Nanobody mutations against an HPt domain-containing protein from a Leptospiraceae bacterium

Target: MQPDEPLNYSAITELADGDVAFLKEFIESMQTTLTDFDRDFRMHLLERNTEKLRAMVHNMKPTLEGFGMHSLTEHIRTARELAHAAHCDERQLRSSADDVRRAIAELKGYLRVKADGLP

Starting nanobody, numbered sequentially along its chain: QVKLEESGGGSVQTGGSLRLTCAASGRTFVLRTMGWFRQAPGKEREFVSGINLLSGSKGYADSVKGRFTISRDNAKNTVDLQMNSLKPEDTAIYYCAAALNFYSLSRESHWRYWGQGTQVTVSS

Backbone model:
């Protein structure tokens, strides 16, 4: 059954292949990366630093695509389009950054519940 | 688990060269990047060079560009740092590091695994 998951958790458990300690490590690494990404993405977005945005998204792409983070990916795309626009309202940038933050919060909460369920 | 082991450190005179190697063992297929940091006495640890294990893209600190070259061998799970035109300022403990998830090579918090370090000393 394909549930309404904010990411593909089975892809993560497949990497761990039954190694619970590694699974916990991987989830912690992902949590840290998402927290830092949220902060840096918002900063560069509001500065309209499109080169930094491109670089960080490029490097994040294997995580976004490999673990099915579709909602976050779409919000990132929308935010970057606004940053490239010739006439972009600061309010729109902030709202888009908030959408990215909410998508990240959902991912982090989901992962926390999964990690709490591990022995 | 992933373990990293550095080799190739030592002493050379200014202008000399050294080649560092980092060997990864364990669940290496999960790694996204490997790289090098260094720490001189009394200073904070700083990024030197890193390589994206999927794309092959490389990054270098400004202080080493043109003098250091990072390379990888995915079959052997090793990453090398060729250090040429060495200066006394390059004297430091060099640490291999690896990351599971990252969006920036220079963000130290992304680097989950660290080696024990190898000393590089460049004399005048």
């Amino acid at each position: 059954m394909q549930p309404d998951e904010p990411l593909n958790y089975s892809a993560i458990t497949e990497l761990a292949d039954g190694d619970v300690a590694f699974l916990k490590e991987f989830i912690e690494s992902m949590q840290t990366t998402l927290t830092d990404f949220d902060r840096d993405f918002r900063m560069h977005l509001l500065e309209r630093n499109t080169e930094k945005l491109r670089a960080m998204v490029h490097n994040m792409k294997p995580t976004l695509e490999g673990f099915g983070m579709h909602s976050l990916t779409e919000h990132i795309r929308t935010a970057r389009e606004l940053a490239h626009a010739a006439h972009c309202d600061e309010r729109q940038l902030r709202s888009s950054a908030d959408d990215v933050r909410r998508a990240i919060a959902e991912l982090k909460g989901y992962l926390r519940v999964k990690a709490d369920g591990l022995p | 688990q992933v373990k990293l082991e550095e080799s190739g450190g030592g002493s050379v005179q200014t202008g000399g060269s050294l080649r560092l190697t980092c060997a990864a063992s364990g669940r290496t297929f999960v790694l996204r990047t490997m790289g090098w940091f260094r720490q001189a006495p009394g200073k904070e640890r700083e990024f030197v060079s890193g390589i994206n294990l999927l794309s092959g893209s490389k990054g270098y600190a400004d202080s080493v560009k043109g003098r250091f070259t990072i390379s990888r061998d995915n079959a052997k799970n090793t990453v090398d740092l060729q250090m040429n035109s060495l200066k006394p300022e390059d004297t430091a403990i060099y640490y291999c590091a690896a990351a599971l998830n990252f969006y920036s090579l220079s963000r130290e918090s992304h680097w989950r695994y660290w080696g024990q370090g190898t000393q590089v000393t460049v004399s005048s």

Every structure and effect on binding here is a computed prediction, not a measurement.

Q: The starting binder has no reliable pose, so its V30 in CDR1 and N101 and F102 in CDR3 have no known contacts. Is V30→D/N101→D/F102→W predicted to make it stickier?

A: No, less sticky. The pose remains uncertain, so contacts cannot explain the decline. The starting design stays the running best.

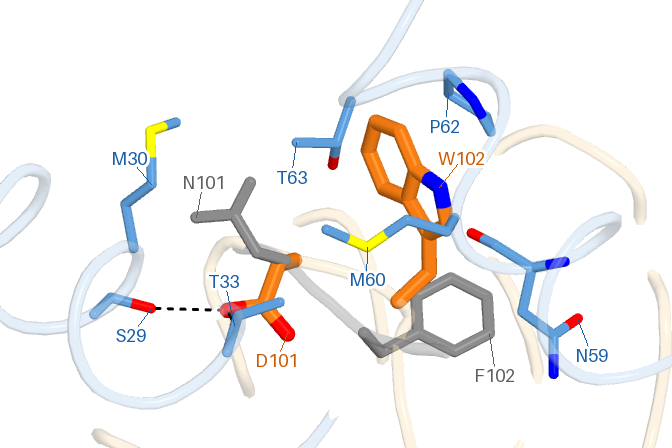
N101→D/F102→W near target S29, T33, N59 and T63, with old side chains gray, new ones orange and target residues blue. Dashes in these pictures mark polar contacts in a single prediction; the text follows the consensus of the predictions, so the two can differ.

Q: I'm tempted to drop H110→Q, at a CDR3 position with no established contacts. Would that mean missing a better predicted binder?

A: Yes, keep it; it is predicted to bind better and becomes the running best. A credible pose emerges, with Q110 just brushing target T33. A flexible amide may suit this polar spot better than a ring, though so light a contact explains little.

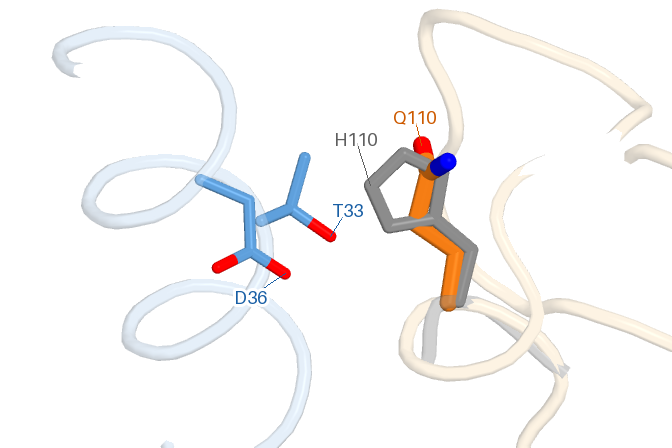
H110→Q beside target T33 and D36.

Q: Binder S104 grazes target N59, while R107 forms a salt bridge with target D40, close to the like-charged R39. Does S104→G/R107→T leave the predicted affinity intact?

A: No, it drops sharply, and the pose becomes unreliable. Threonine cannot form the salt bridge and glycine may loosen CDR3, so either mutation could be responsible.

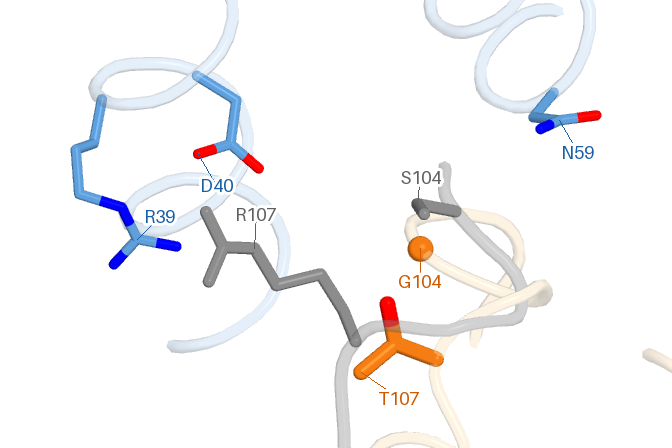
S104→G/R107→T with target R39, D40 and N59.

Q: Besides binder R107's bridge to target D40, S109 hydrogen-bonds to target D36 and Q110 brushes target T33. Any predicted benefit from R107→N/S109→T/Q110→Y?

A: None. It's a large liability, leaving no dependable pose. Removing a positive charge and adding bulk beside the target's aspartates may disrupt this polar patch, but the effects cannot be separated.

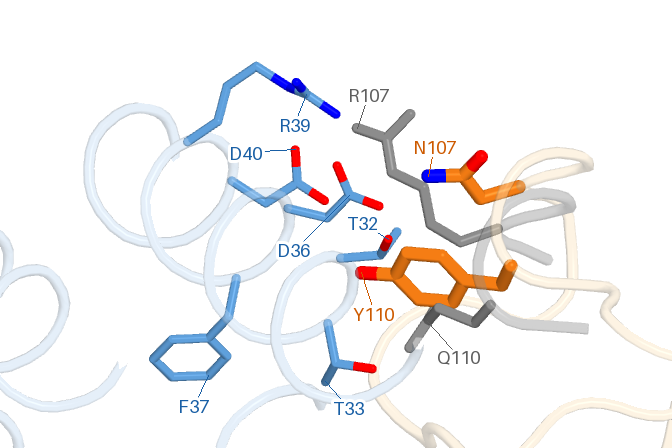
R107→N/Q110→Y with target T33, D36, R39 and D40.

Q: In CDR1, R27 hydrogen-bonds to the backbone of target L15 and A16, rests against A16 and F22, and forms a salt bridge with D19. Which direction does the predicted affinity move with R27→L?

A: Steeply downward, and no clear pose survives. Leucine offers a greasy surface but neither charge nor side-chain hydrogen bonds, which suggests that arginine's polar tip helps anchor this binder.

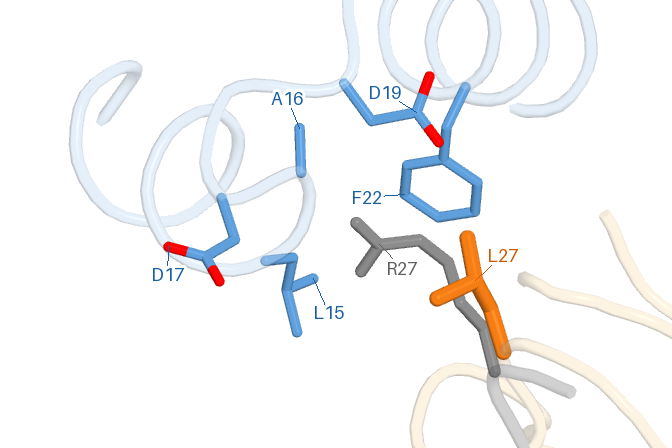
R27→L with target L15, A16, D19 and F22.

Q: Binder Y103 lies against target D36, F37, D40, M56 and M60, with hydrogen bonds to D36, D40 and N59. Binder S104 grazes N59, and Y113 leans on and hydrogen-bonds to target E25. If we introduced Y103→I/S104→M/Y113→F, should we expect improvement?

A: No, expect a large decline, with the pose in doubt. Both tyrosine hydroxyls disappear, along with the well-embedded ring at 103. These are plausible causes, though none is tested alone here.

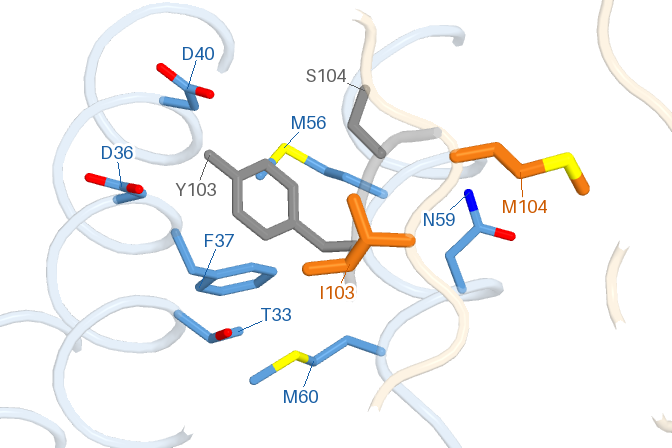
Y103→I/S104→M laid onto the earlier design's pose, with target D36, F37, D40, M56, N59 and M60.

Q: Binder F102 rests against target N59. Does F102→I make the binder stickier in the prediction?

A: No, far less sticky, and it loses its defined pose. Isoleucine is also hydrophobic, so greasiness alone seems insufficient. Its branched shape may fit this version of the loop poorly.

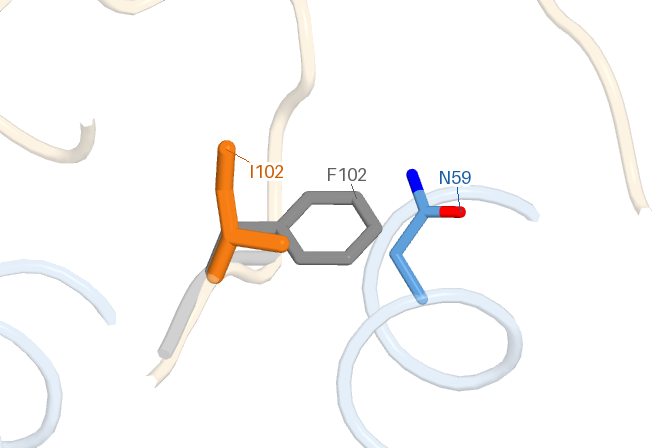
F102→I beside target N59.

Q: I'm tempted to drop Y113→S, which replaces the binder ring that contacts and hydrogen-bonds to target E25. Would I miss a better predicted binder?

A: No, drop it; predicted binding declines and the pose is uncertain. Serine retains a hydroxyl, but probably lacks the reach and surface that tyrosine offers the glutamate.

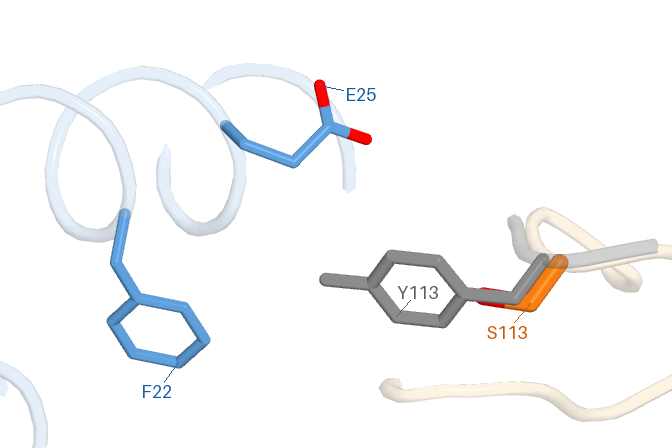
Y113→S with target F22 and E25.

Q: Binder F29 sits against target L15, and Q110 lightly touches target T33. Does F29→L/Q110→D preserve the predicted affinity?

A: No, it falls a long way, with no trustworthy pose. Aspartate at 110 could be repelled by target D36, and the smaller leucine could unsettle CDR1. This variant cannot distinguish the two.

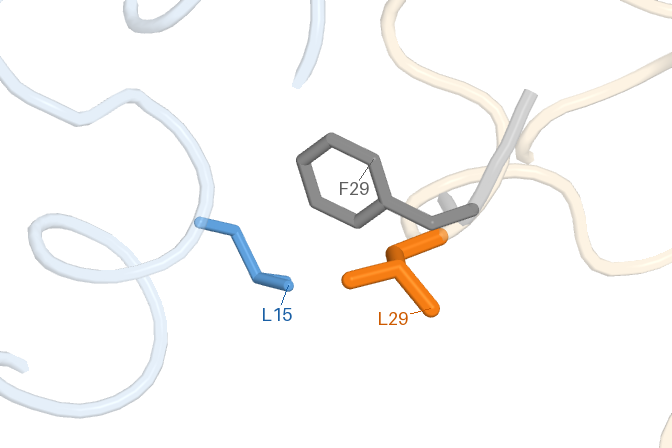
F29→L beside target L15.

Q: Binder N101 hydrogen-bonds to target S29 and T63 and touches target T33, while F102 rests on N59. Any predicted benefit from N101→L/F102→S?

A: No benefit, no harm, and the running best is unchanged. L101 trades the hydrogen bonds for packing against target F26, M30, T33 and T63, while S102 only skims N59 and M60. Binder R112 gains contact with target S29 but loses its salt bridge to E28. Gains and losses may cancel, and a ring at 102 is evidently dispensable in this combination.

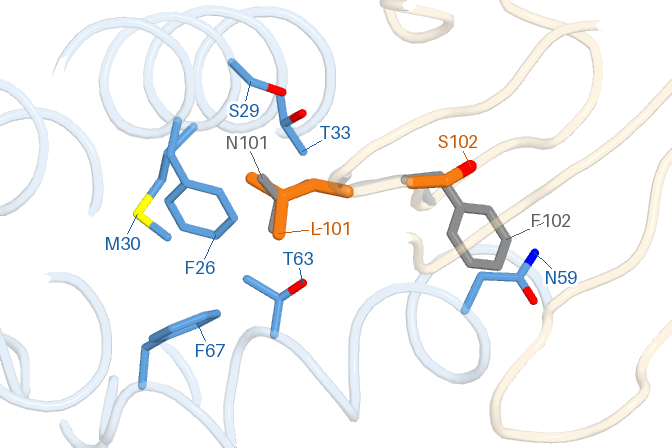
N101→L/F102→S with target F26, M30, T33, N59 and T63.

Q: Which way does the predicted affinity move with F102→M alone, replacing the binder ring that meets target N59?

A: Downward, and the pose is no longer dependable. With N101 still in place, a flexible chain may support the loop less well than a flat ring does.

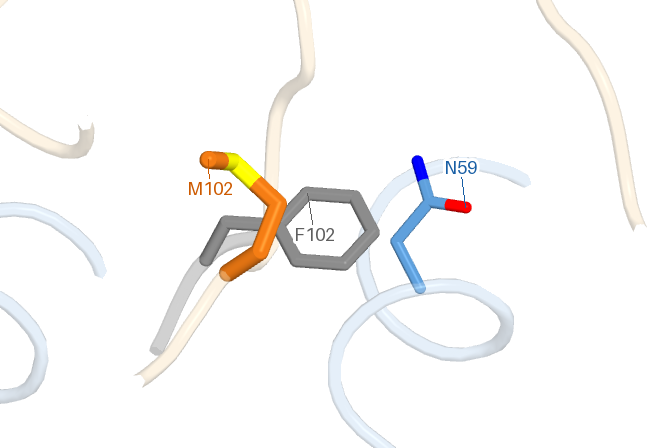
F102→M beside target N59.

Q: Binder N101 hydrogen-bonds to target S29 and T63, and R107 pairs with target D40. Should we expect improvement from N101→G/R107→P?

A: No, expect a steep decline, without a settled pose. Both side-chain interactions are removed, and glycine's freedom and proline's rigidity could each distort CDR3.

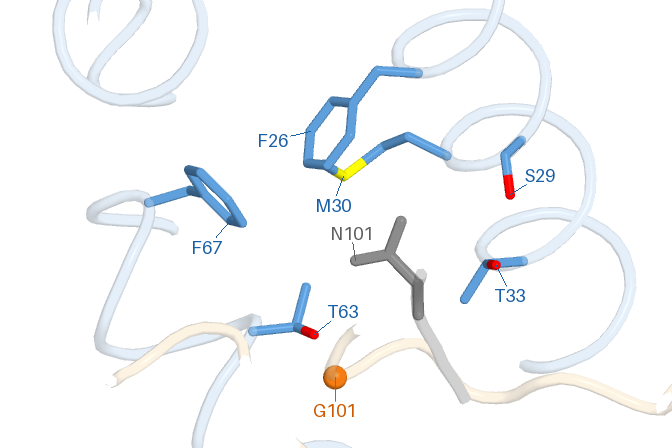
N101→G with target F26, S29, M30, T33 and T63.

Q: Neither A99 nor S106 in the binder's CDR3 makes steady contact with the target. Is A99→G/S106→A predicted to make the binder stickier?

A: Yes, far stickier, and this becomes the running best, with H110→Q retained. The new residues make no steady contact either, but the backbone of binder N101 and the residue Q110 gain hydrogen bonds to target T33. The effect is probably indirect, letting the loop settle better against the helix, and neither mutation can take sole credit.

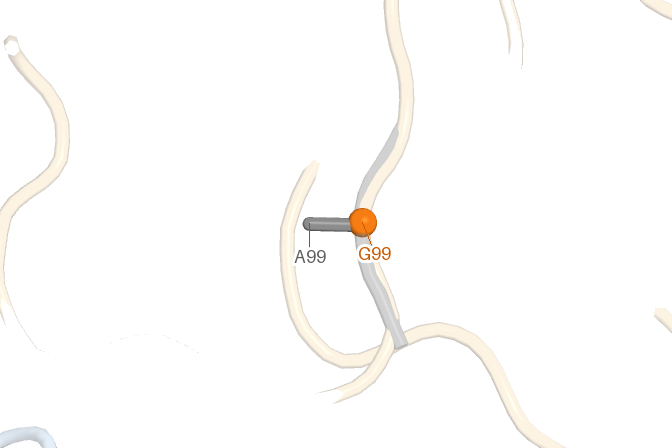
A99→G, with no target residue close enough to be drawn.

Q: Binder R27 holds target L15, A16, D19 and F22, V30 touches L15 and F22, and N101 hydrogen-bonds to target T33 and T63. I'm tempted to drop R27→V/V30→Y/N101→V. Would that lose a better predicted binder?

A: No, drop it; predicted binding weakens. V27 keeps only the F22 contact. Y30 adds a hydrogen bond to the L15 backbone, and V101 packs against target F26, M30, T33 and T63. Elsewhere, binder F29 leaves L15 and Q110 loses its hydrogen bond to target T33. The new contacts may not repay these losses and that of the D19 salt bridge.

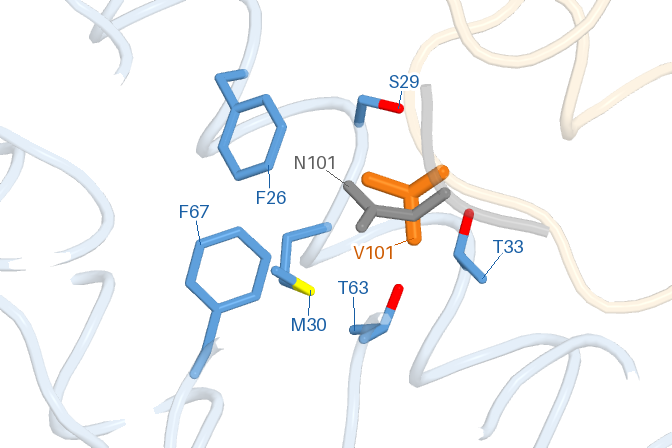
N101→V with target F26, M30, T33 and T63.

Q: Binder F102 still lies against target N59. Is the predicted affinity intact after F102→R?

A: No, it drops heavily, and the pose becomes unclear. A long, charged side chain may be hard to accommodate beside the neutral N59, though no reliable contacts confirm this.

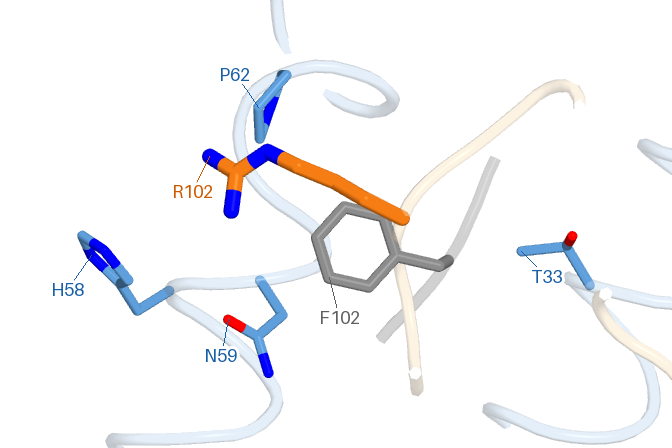
F102→R with target T33, H58, N59 and P62.

Q: In CDR2, L54 touches target P62, while binder N101 hydrogen-bonds to target T33 and T63. Any predicted benefit from L54→S/N101→L?

A: None. It's a liability. S54 has no steady contact, while L101 packs against target F26, S29, M30, T33 and T63 without hydrogen bonding. Binder Y103 gains contact with target T33 and a hydrogen bond to the F37 backbone. Losing leucine at 54 may outweigh these gains, but that mutation is not isolated.

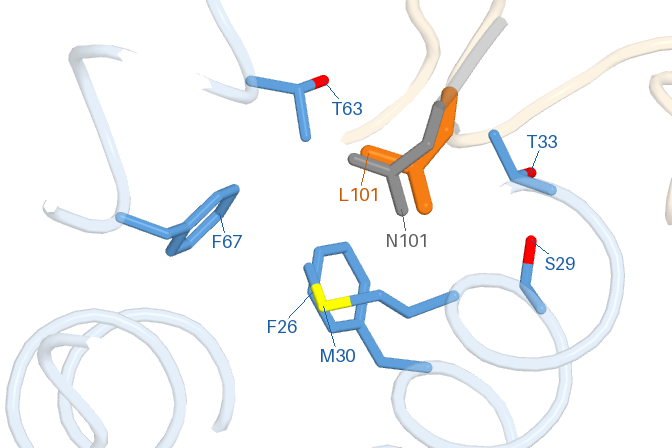
N101→L with target F26, S29, M30, T33 and T63.

Q: Binder N101 bonds to target T33 and T63, F102 meets N59, and R107 bridges to D40. Where does the predicted affinity go with N101→L/F102→V/R107→M?

A: Downward. L101 again covers the patch around target F26 and M30, V102 keeps the N59 contact, and binder Q1 reaches target F22. M107, however, scarcely reaches R39 and D40. The lost salt bridge is a plausible cause, though the accompanying mutations may contribute.

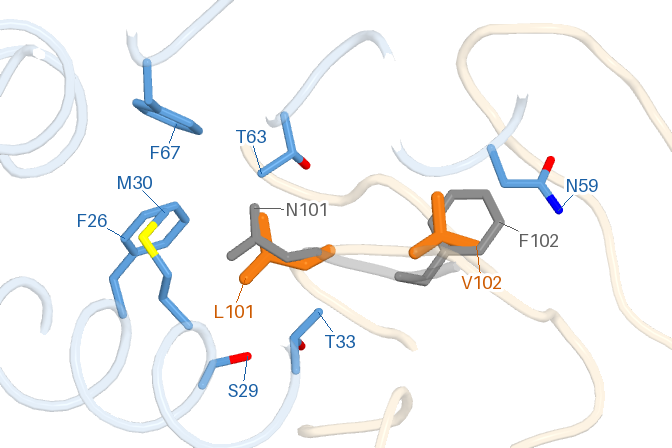
N101→L/F102→V with target F26, M30, T33, N59 and T63.

Q: Binder V30 touches target L15 and F22, the binder's own T33 has no steady contact, and N101 bonds to target T33 and T63. If we introduced V30→S/T33→M/N101→L, should we expect improvement?

A: Yes, improvement is expected, and this becomes the running best. S30 keeps the F22 contact, M33 has no steady partner, and L101 packs against target F26, S29 and M30. Binder L100 gains contact with target E25, and Y103 with target T33. Meanwhile, binder F29 and L54 leave the target, and Y103 loses its bond to the D36 backbone. Leucine plausibly suits the hydrophobic patch, but its other combinations brought no gain, so the credit belongs to the set.

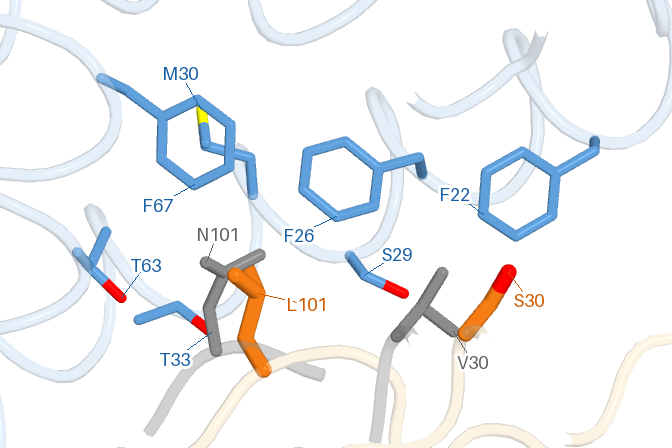
V30→S/N101→L with target F22, F26, S29 and M30.

The best design overall carries V30→S/T33→M/A99→G/N101→L/S106→A/H110→Q. It has a confidently modelled interface and is predicted to bind far better than the start.

Its sequence: QVKLEESGGGSVQTGGSLRLTCAASGRTFSLRMMGWFRQAPGKEREFVSGINLLSGSKGYADSVKGRFTISRDNAKNTVDLQMNSLKPEDTAIYYCAAGLLFYSLARESQWRYWGQGTQVTVSS

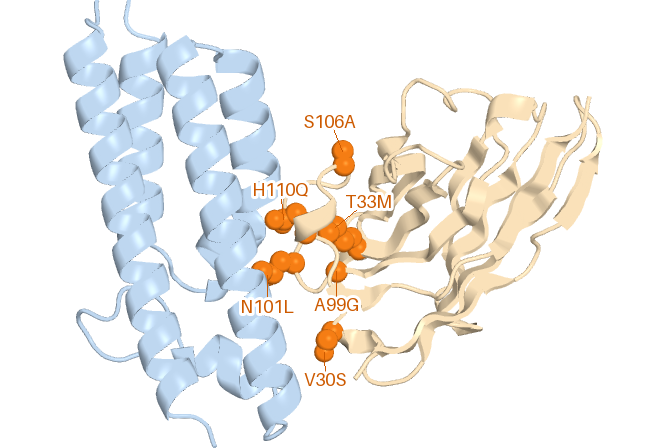
The whole final complex, with the target pale blue, the binder pale orange and side chains that differ from the start as orange spheres.

Q: What does this target want from a binder?

A: The predictions favor a CDR3 that lays hydrophobic side chains against the target's helices and surrounds them with polar partners. Binder L100 and L101 cover the area around target F22, F26, S29 and M30, although asparagine also serves at 101. Tyrosine at 103 lies against target F37, M56 and M60 and hydrogen-bonds to D40. Phenylalanine is the safest choice at 102, against target N59, since every lone replacement tried fares worse.

The target's acidic residues are met by positive charges and hydrogen-bond donors: binder R27 for D19, R107 for D40, R112 for E28, Y113 for E25, and S109 and Q110 for D36, with Q110 also bonding to target T33. Lone mutations support R27, Q110 and Y113, whereas the case for Y103 and R107 rests on contacts and combined mutations. Glycine at 99 with alanine at 106 is favored, probably through loop shape.

The predictions argue against stripping the charge from binder R27 or R107, shrinking Y103 or Y113, putting arginine at 102 and, less certainly, placing an acid at 110. Added hydrophobic contact does not reliably help when polar anchors are given up along with it.